Design review of an antibody Fv against a bacterial acylphosphatase

The binder, an antibody Fv, covered one face of a helix and two neighbouring loops on a bacterial acylphosphatase. The helix presented charged side chains around a tyrosine, while the loops offered nonpolar leucine and proline.

Target sequence: MAMVRIQAIVRGRVQGVLFRDYTVKEAGRFGLSGWVRNREDGTVETEFQGDAEEVALMVNWLRQGSPLSQVTGVDTASAKVNPEESGFMVRY

Starting design: VH: QITLKESGPTLVKPTQTLTLTCTFSGFSVSDDGGYVSWIRQPPGKALEWLASILYDDLKLYNPSLKSRLTVTKDTSKNQVVLTMTNMDPVDTATYYCARFYLFSPGYWGQGTLVTVSS VL: DIQMTQSPSSLSTSVGDRVTITCRASQDISDYLAWYQQKPGKAPKLLIYDASTLQSGVASRFSGSGSGTDFTFTISSLQPEDVATYFCQQFWSPLATFGQGTKLEIK

The predicted pose of the binder on its target:
């Protein structure tokens, strides 16, 4: 019922393994809006918002990651909901 | 229109190296999310994935065959090349190349039968 | 590695009968499953993708269902031209894997 927003930093072997492509796909399946990007430090950063249950499922998915990735950690923090945001995209 | 065609020898002797070329049109190997795969099928048996080369030049190999396989691309010629070393009669199969995009069904070449015998 | 287990390995039935073939994935692949028909000497022909979406130009007697790990392919009324081998493919991962195939014959 309540809309929530999470920022996540994904660590591990997570760049060059299609991680952003899978993140966009999974966020769309959960009905989430937000974005994903590669960081210069080798991590993947994503923010996403939606129904609390679906946001929790997305966080769990991030711990698994894309098929070719090896996730070693996911750091999360609450973020301010942007009620005007729609869609999910790769940010550069 | 996406098309792919396999070419190379149809008969090789045991221990020889097989080189197959996939020539294609209607896409670039650099298109985001795209990849080209090599897949084989022994007569009367299941399909077996061999190797893939992805848009960012990531190369993936079937772990059971990895030491024998090399996949490369030549973007200027619209080609992907598979090399398989130390061929054996059990490697007799129809070899396919196929174009896939992540989360999308693929487009297949017609296949080429490669027979490995003395 | 995502393993696909398909059953039955062969099936012999009559024209007009309903045919059911199943695939099971070793992990959740959502609905990223395709069904192919293959006749001798030919490349596989895509019939169904995304588990249940019929490819353009494919007869409506073919259908698919399922999500996650368990998937079903159905021919509602078998026709003589449907004699072929059928198999599934997962396309969640670029490490493509296939079902072992089901050889369908008319008795």
């Amino acid at each position: 019922m309540a809309m929530v927003r999470i920022q996540a930093i994904v660590r591990g072997r997570v760049q060059g393994v299609l991680f952003r492509d899978y993140t966009v796909k999974e966020a769309g399946r959960f009905g989430l809006s937000g974005w994903v990007r590669n960081r210069e430090d080798g991590t993947v950063e994503t923010e996403f918002q939606g129904d609390a249950e679906e946001v929790a499922l997305m966080v769990n998915w991030l711990r698994q990651g894309s098929p070719l990735s090896q996730v070693t950690g996911v750091d999360t923090a609450s973020a301010k909901v942007n009620p005007e945001e729609s869609g999910f995209m790769v940010r550069y | 229109q996406i098309t792919l065609k396999e070419s190379g020898p149809t008969l090789v002797k045991p221990t020889q190296t097989l080189t197959l070329t996939c020539t294609f049109s209607g896409f670039s190997v650099s298109d985001d999310g795209g990849y080209v795969s090599w897949i084989r099928q022994p007569p009367g048996k299941a399909l077996e994935w061999l190797a893939s080369i992805l848009y960012d030049d990531l190369k993936l190999y079937n772990p059971s065959l990895k030491s024998r396989l090399t996949v490369t691309k030549d973007t200027s010629k619209n080609q992907v090349v598979l090399t398989m070393t130390n061929m054996d009669p059990v490697d007799t199969a129809t070899y396919y190349c196929a174009r896939f995009y992540l989360f999308s069904p693929g487009y297949w070449g017609q296949g080429t039968l490669v027979t490995v015998s003395s | 590695d995502i393993q696909m287990t398909q059953s039955p390995s062969s099936l012999s039935t009559s024209v007009g009968d309903r045919v059911t073939i199943t695939c099971r994935a070793s992990q959740d692949i959502s609905d990223y499953l395709a069904w192919y028909q293959q006749k001798p000497g030919k490349a596989p022909k895509l019939l169904i993708y995304d588990a249940s979406t019929l490819q353009s130009g494919v007869a409506s007697r073919f259908s698919g269902s399922g999500s996650g790990t368990d998937f079903t392919f159905t021919i509602s009324s078998l026709q003589p031209e449907d004699v072929a081998t059928y198999f599934c493919q997962q396309f969640w991962s670029p490490l493509a894997t296939f079902g072992q195939g089901t050889k369908l014959e008319i008795k």

All structures and binding outcomes here were computed, and none was measured. Binder residues carry H: for the heavy chain or L: for the light chain, and target residues have no prefix. Numbering runs sequentially along each chain and follows no antibody scheme.

At the start, H:L54, H:Y55 and H:L102 gathered around L18, H:Y55 hydrogen-bonded to D21, and H:F103 lay across D21, Y22 and K25. The light chain met K25 and R29 through CDR-L1, and Y22, P67 and L68 through CDR-L3.

Variant 1. With D to L at position H:32, computed binding went up, and this became the running best. Neither side chain at this CDR-H1 site made a steady target contact, while H:F103 lost its packing on D21 and L:S30 its hydrogen bond to R29. The contacts did not explain the gain.

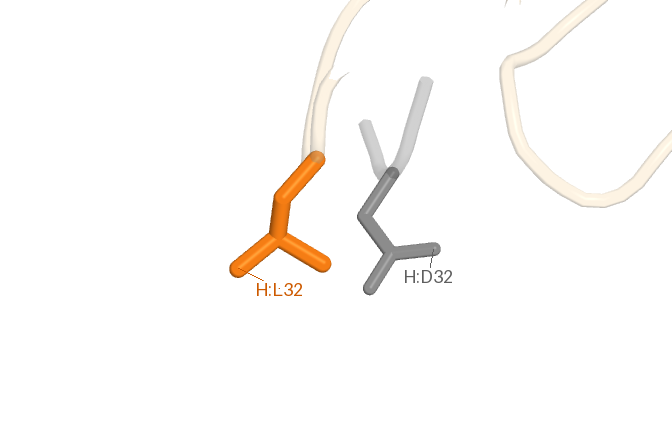
D to L at position H:32, with the old side chain gray and the new one orange; target residues, blue in close-ups, were too distant to draw. Throughout, dashed lines are the polar contacts of just the one model drawn; the text follows the consensus of the predictions, so the two can differ.

Variant 2. G to P at position H:106 sent computed binding down. Neither residue held a target contact, but the binder shifted, gaining a backbone hydrogen bond from H:G33 to D21 while H:F103 left Y22 and L:L95 left L68. Proline restricts the backbone, so it may have acted by reshaping CDR-H3.

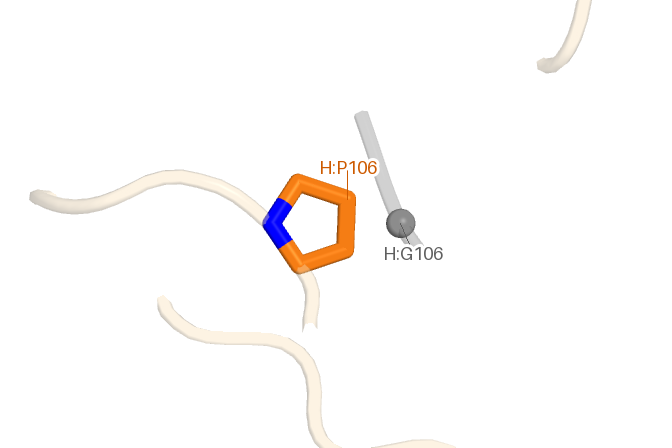
G to P at position H:106, with no target residue near enough to draw.

Variant 3. Y to R at position H:55 and S to N at position L:93 together lowered computed binding. Arginine replaced the hydrogen bond to D21 with a salt bridge but sat near the positive R20. Asparagine rested on P67 as serine had. The binder shifted, bringing H:L32 onto D21 and V90 but taking H:F103 and L:W92 off Y22. The loss could not be assigned to either substitution alone.

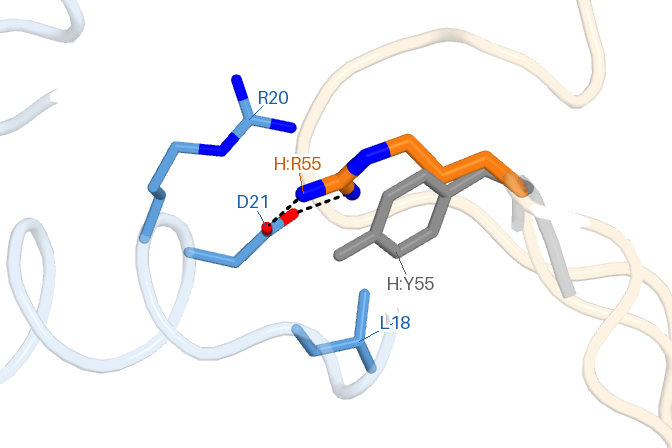
Y to R at position H:55 beside L18, R20 and D21, with the old binder laid onto the new pose.

Variant 4. Combining G to P at position H:106 with S to N at position L:93 brought computed binding down. The proline made no steady contact, and the asparagine stayed against P67. In a shifted pose, H:L32 reached V90 and Y92, but H:L58 left L18, H:L60 left L68 and H:F103 left Y22. The lost packing may have outweighed the new.

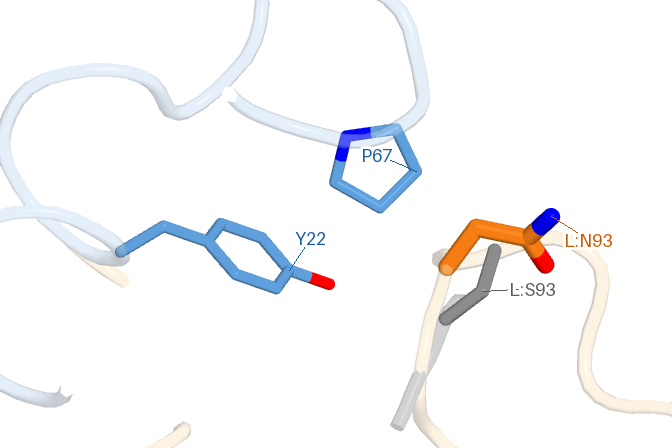
S to N at position L:93, shown with Y22 and P67.

Variant 5. On its own, S to N at position L:93 drove computed binding sharply down. Serine had rested against P67, but with asparagine the binder could not be placed reliably. The substitution was poorly tolerated in this background, and there were no dependable contacts to show why.

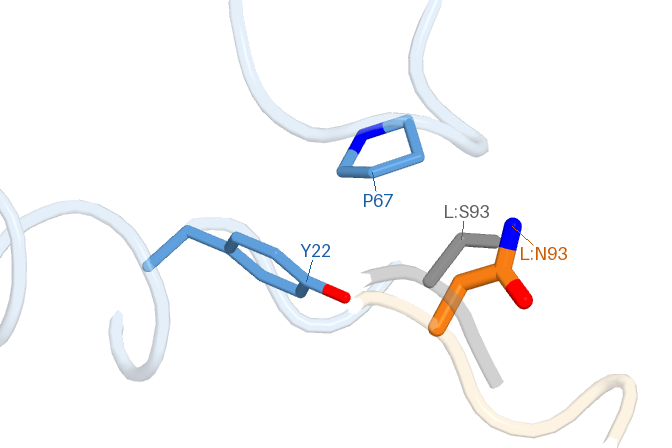
S to N at position L:93, near Y22 and P67.

Variant 6. Y to R at position H:55 with S to G at position H:104 raised computed binding, and both were carried forward. Arginine again exchanged a hydrogen bond for a salt bridge to D21, close to R20, while H:104 made no steady contact before or after. H:L32 gained packing on D21, V24 and V90, although H:F103 lost Y22 and L:L95 loosened from L68. Glycine may have helped CDR-H3 adjust, but neither substitution was tested alone.

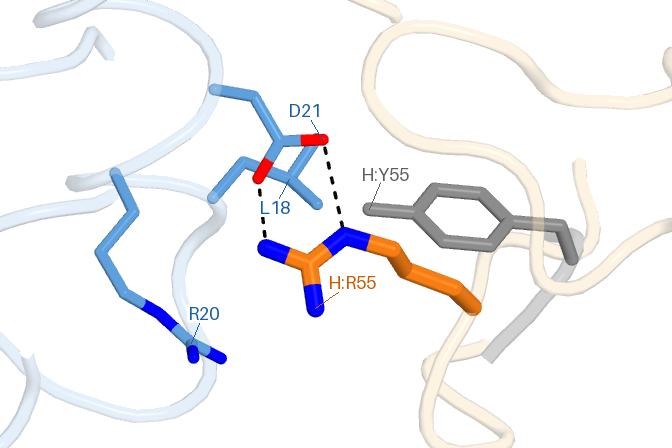
Y to R at position H:55, shown with L18, R20 and D21.

Variant 7. After F to E at position L:91 and L to A at position L:95, computed binding went up, giving a new running best. Both residues at L:91 only grazed Y22, and alanine gave up the leucine's faint touch on L68. H:L32 also lost V24. These contacts did not account for the gain, though they suggested that neither large CDR-L3 side chain was essential.

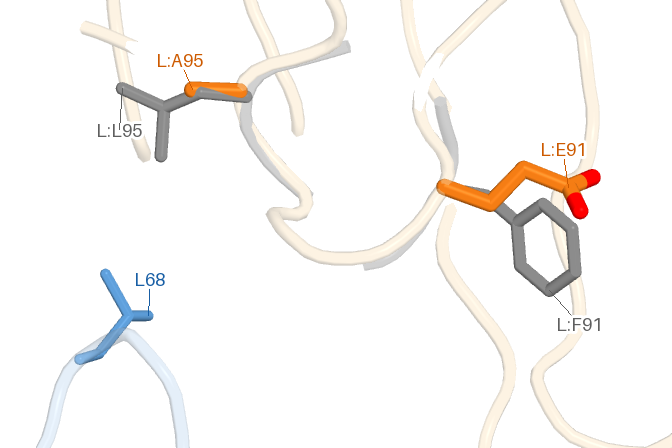
F to E at position L:91 and L to A at position L:95, shown with L68.

Variant 8. L to F at position H:58 took computed binding down. Leucine had brushed G16, V17 and L68, whereas the ring packed against L68. The firmer contact brought no benefit, and the cause of the decline was unclear.

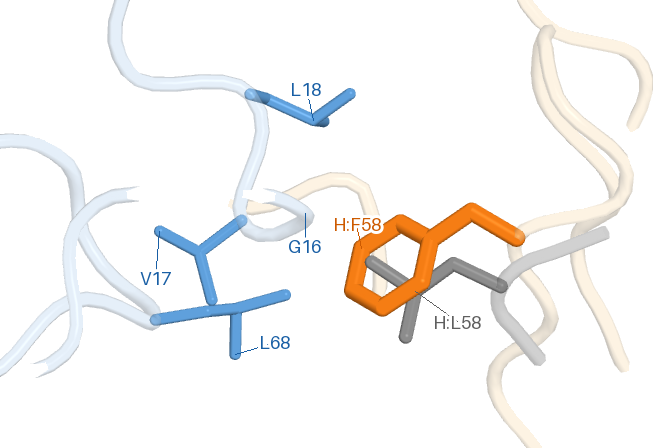
L to F at position H:58, beside G16, V17, L18 and L68.

Variant 9. With G to E at position H:33, D to G at position L:31 and D to Y at position L:50, computed binding fell steeply. None of the new residues held a target contact. The backbone hydrogen bond from H:G33 to D21, the salt bridge from L:D50 to K25 and the light touch of L:D31 on R29 all disappeared, as did packing by H:L32 and H:R55. Losing two polar anchors on the helix was a plausible cause, though their shares could not be separated.

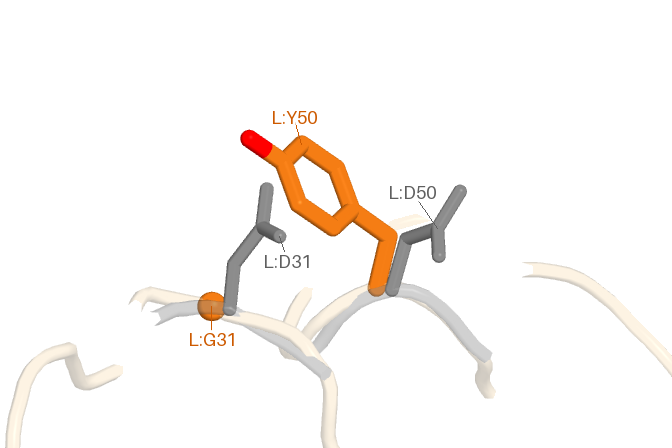
D to Y at position L:50 and D to G at position L:31, with the old binder laid onto the new pose and no target residue near enough to draw.

Variant 10. G to P at position H:106, D to E at position L:31 and S to N at position L:93 moved computed binding up, and all three entered the running best. Proline made no steady contact, and glutamate skimmed R29 as aspartate had. Asparagine packed on P67, where serine had by now only brushed Y22 and P67. The proline and asparagine had each been unfavourable alone, so their effects seemed to depend on the surrounding sequence.

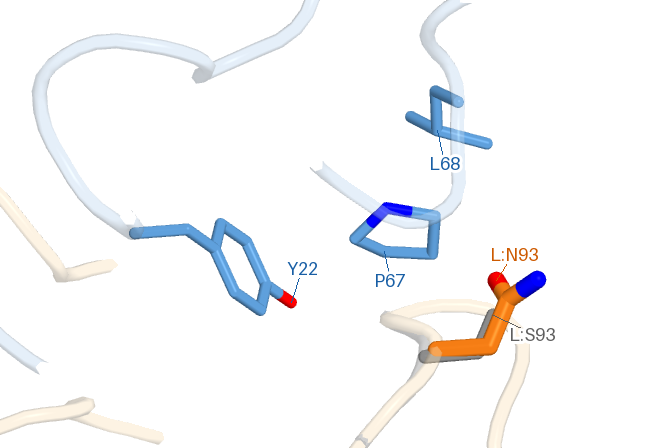
S to N at position L:93, shown with Y22, P67 and L68.

Variant 11. S to E at position L:30 plus P to S at position L:94 produced a large drop in computed binding. Glutamate turned a hydrogen bond to R29 into a salt bridge and hydrogen-bonded to W61, but it also approached the negative E26. L:94 lost a faint contact with P67, and L:W92 came off S66. Charge repulsion or a CDR-L3 loosened by losing proline could have been responsible.

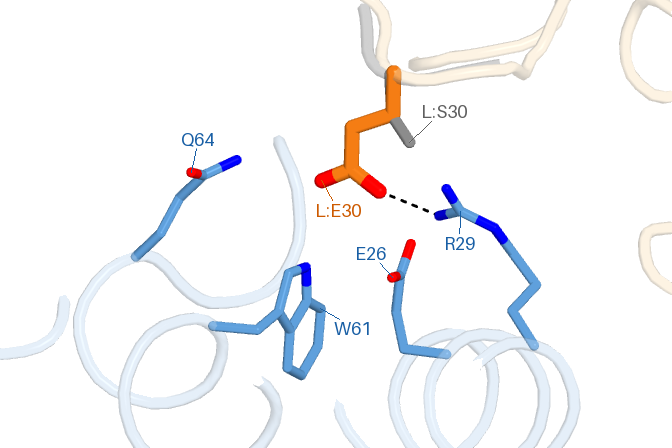
S to E at position L:30, among E26, R29, W61 and Q64.

Variant 12. When R to N at position H:55 accompanied F to R at position H:103, computed binding went down. Asparagine hydrogen-bonded to the G16 backbone, giving up L18 and the D21 salt bridge. H:R103 took over that bridge and kept V24, but lost the ring's packing on K25. H:L32 and H:G33 also lost their hold on D21, so moving the charge apparently failed to preserve the network around it.

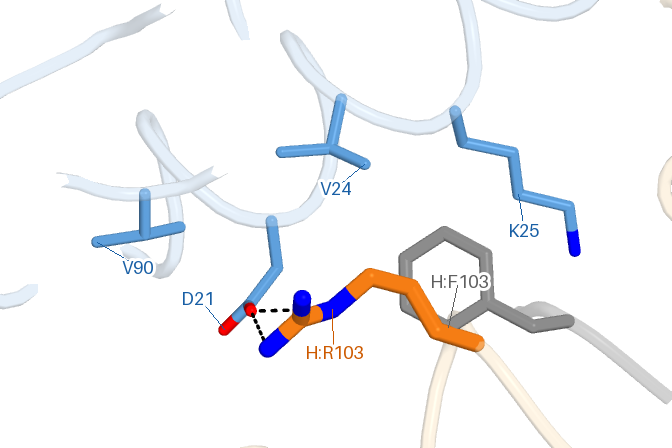
F to R at position H:103, shown with D21, V24, K25 and V90.

Variant 13. G to I at position H:33 and Y to Q at position L:32 pushed computed binding far down. Isoleucine merely grazed D21, without glycine's backbone hydrogen bond. Glutamine kept K25 but lost the tyrosine's packing on Y22 and hydrogen bond to E26. H:L32 and H:R55 lost packing as in variant 9, suggesting that a side chain at H:33 disturbed this patch, although that substitution was never isolated.

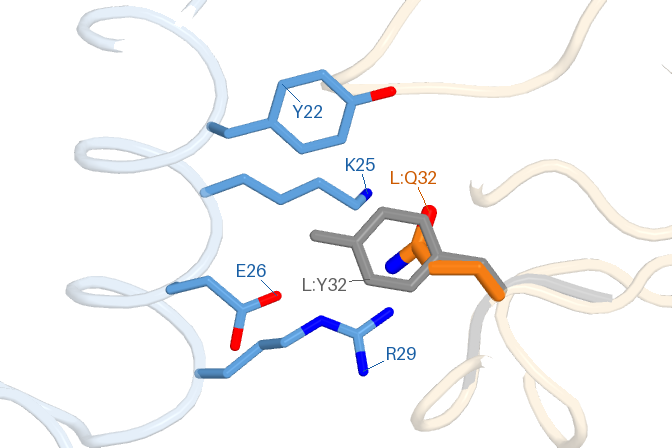
Y to Q at position L:32, beside Y22, K25, E26 and R29.

Variant 14. S to D at position H:30 left computed binding about level, and the running best was retained. Neither residue engaged the target steadily, which probably explained why the added charge mattered little.

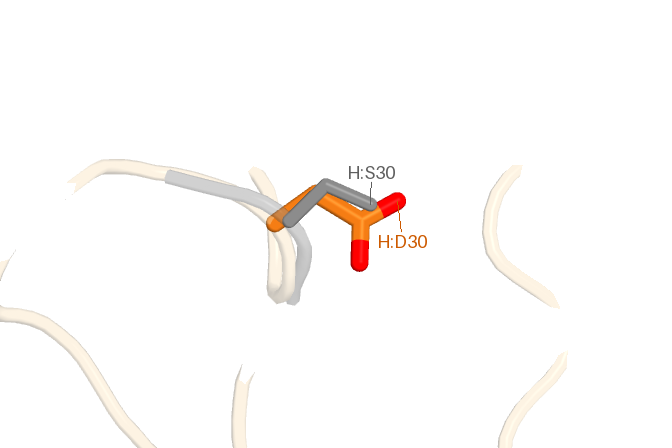
S to D at position H:30, with no target residue close enough to draw.

Variant 15. With F to W at position H:103, computed binding went down sharply. Tryptophan kept V24 and K25 and added packing on D21, while L:W92 lost S66. The larger ring may have strained the fit, but the contacts hardly explained so large a fall.

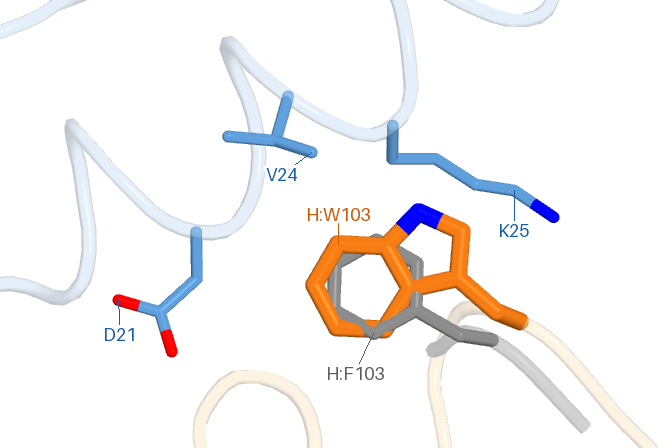
F to W at position H:103, shown with D21, V24 and K25.

The best design overall was variant 10, which also carried the substitutions of variants 1, 6 and 7. Its computed binding was far above that of the start, and its interface was predicted with confidence.

Final design: VH: QITLKESGPTLVKPTQTLTLTCTFSGFSVSDLGGYVSWIRQPPGKALEWLASILRDDLKLYNPSLKSRLTVTKDTSKNQVVLTMTNMDPVDTATYYCARFYLFGPPYWGQGTLVTVSS VL: DIQMTQSPSSLSTSVGDRVTITCRASQDISEYLAWYQQKPGKAPKLLIYDASTLQSGVASRFSGSGSGTDFTFTISSLQPEDVATYFCQQEWNPAATFGQGTKLEIK

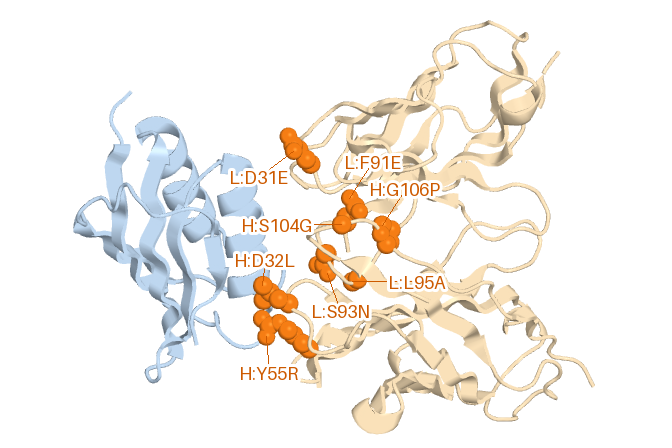
The final complex, with the target pale blue, the binder pale orange and side chains that differ from the start as orange spheres.

The predictions favoured a binder that held the helix at both D21 and K25. D21 was met by a positive side chain at H:55, the backbone of glycine at H:33 and leucines at H:32 and H:102. K25 was met by an acid at L:50 and the rings of H:F103 and L:Y32, with the small, polar L:S30 bonding to R29 nearby. The loops took mostly nonpolar partners: H:L54 on L18, H:L60 on L68, and L:W92 spanning Y22, W61, S66 and P67.

The predictions disfavoured larger rings at H:58 and H:103. On the weaker evidence of combined substitutions, they also argued against bulk at H:33, an acid at L:30 near E26, moving the arginine from H:55 to H:103, and giving up L:Y32, L:D50 or L:P94. Proline at H:106 and asparagine at L:93 were favoured only alongside the other substitutions of the final design.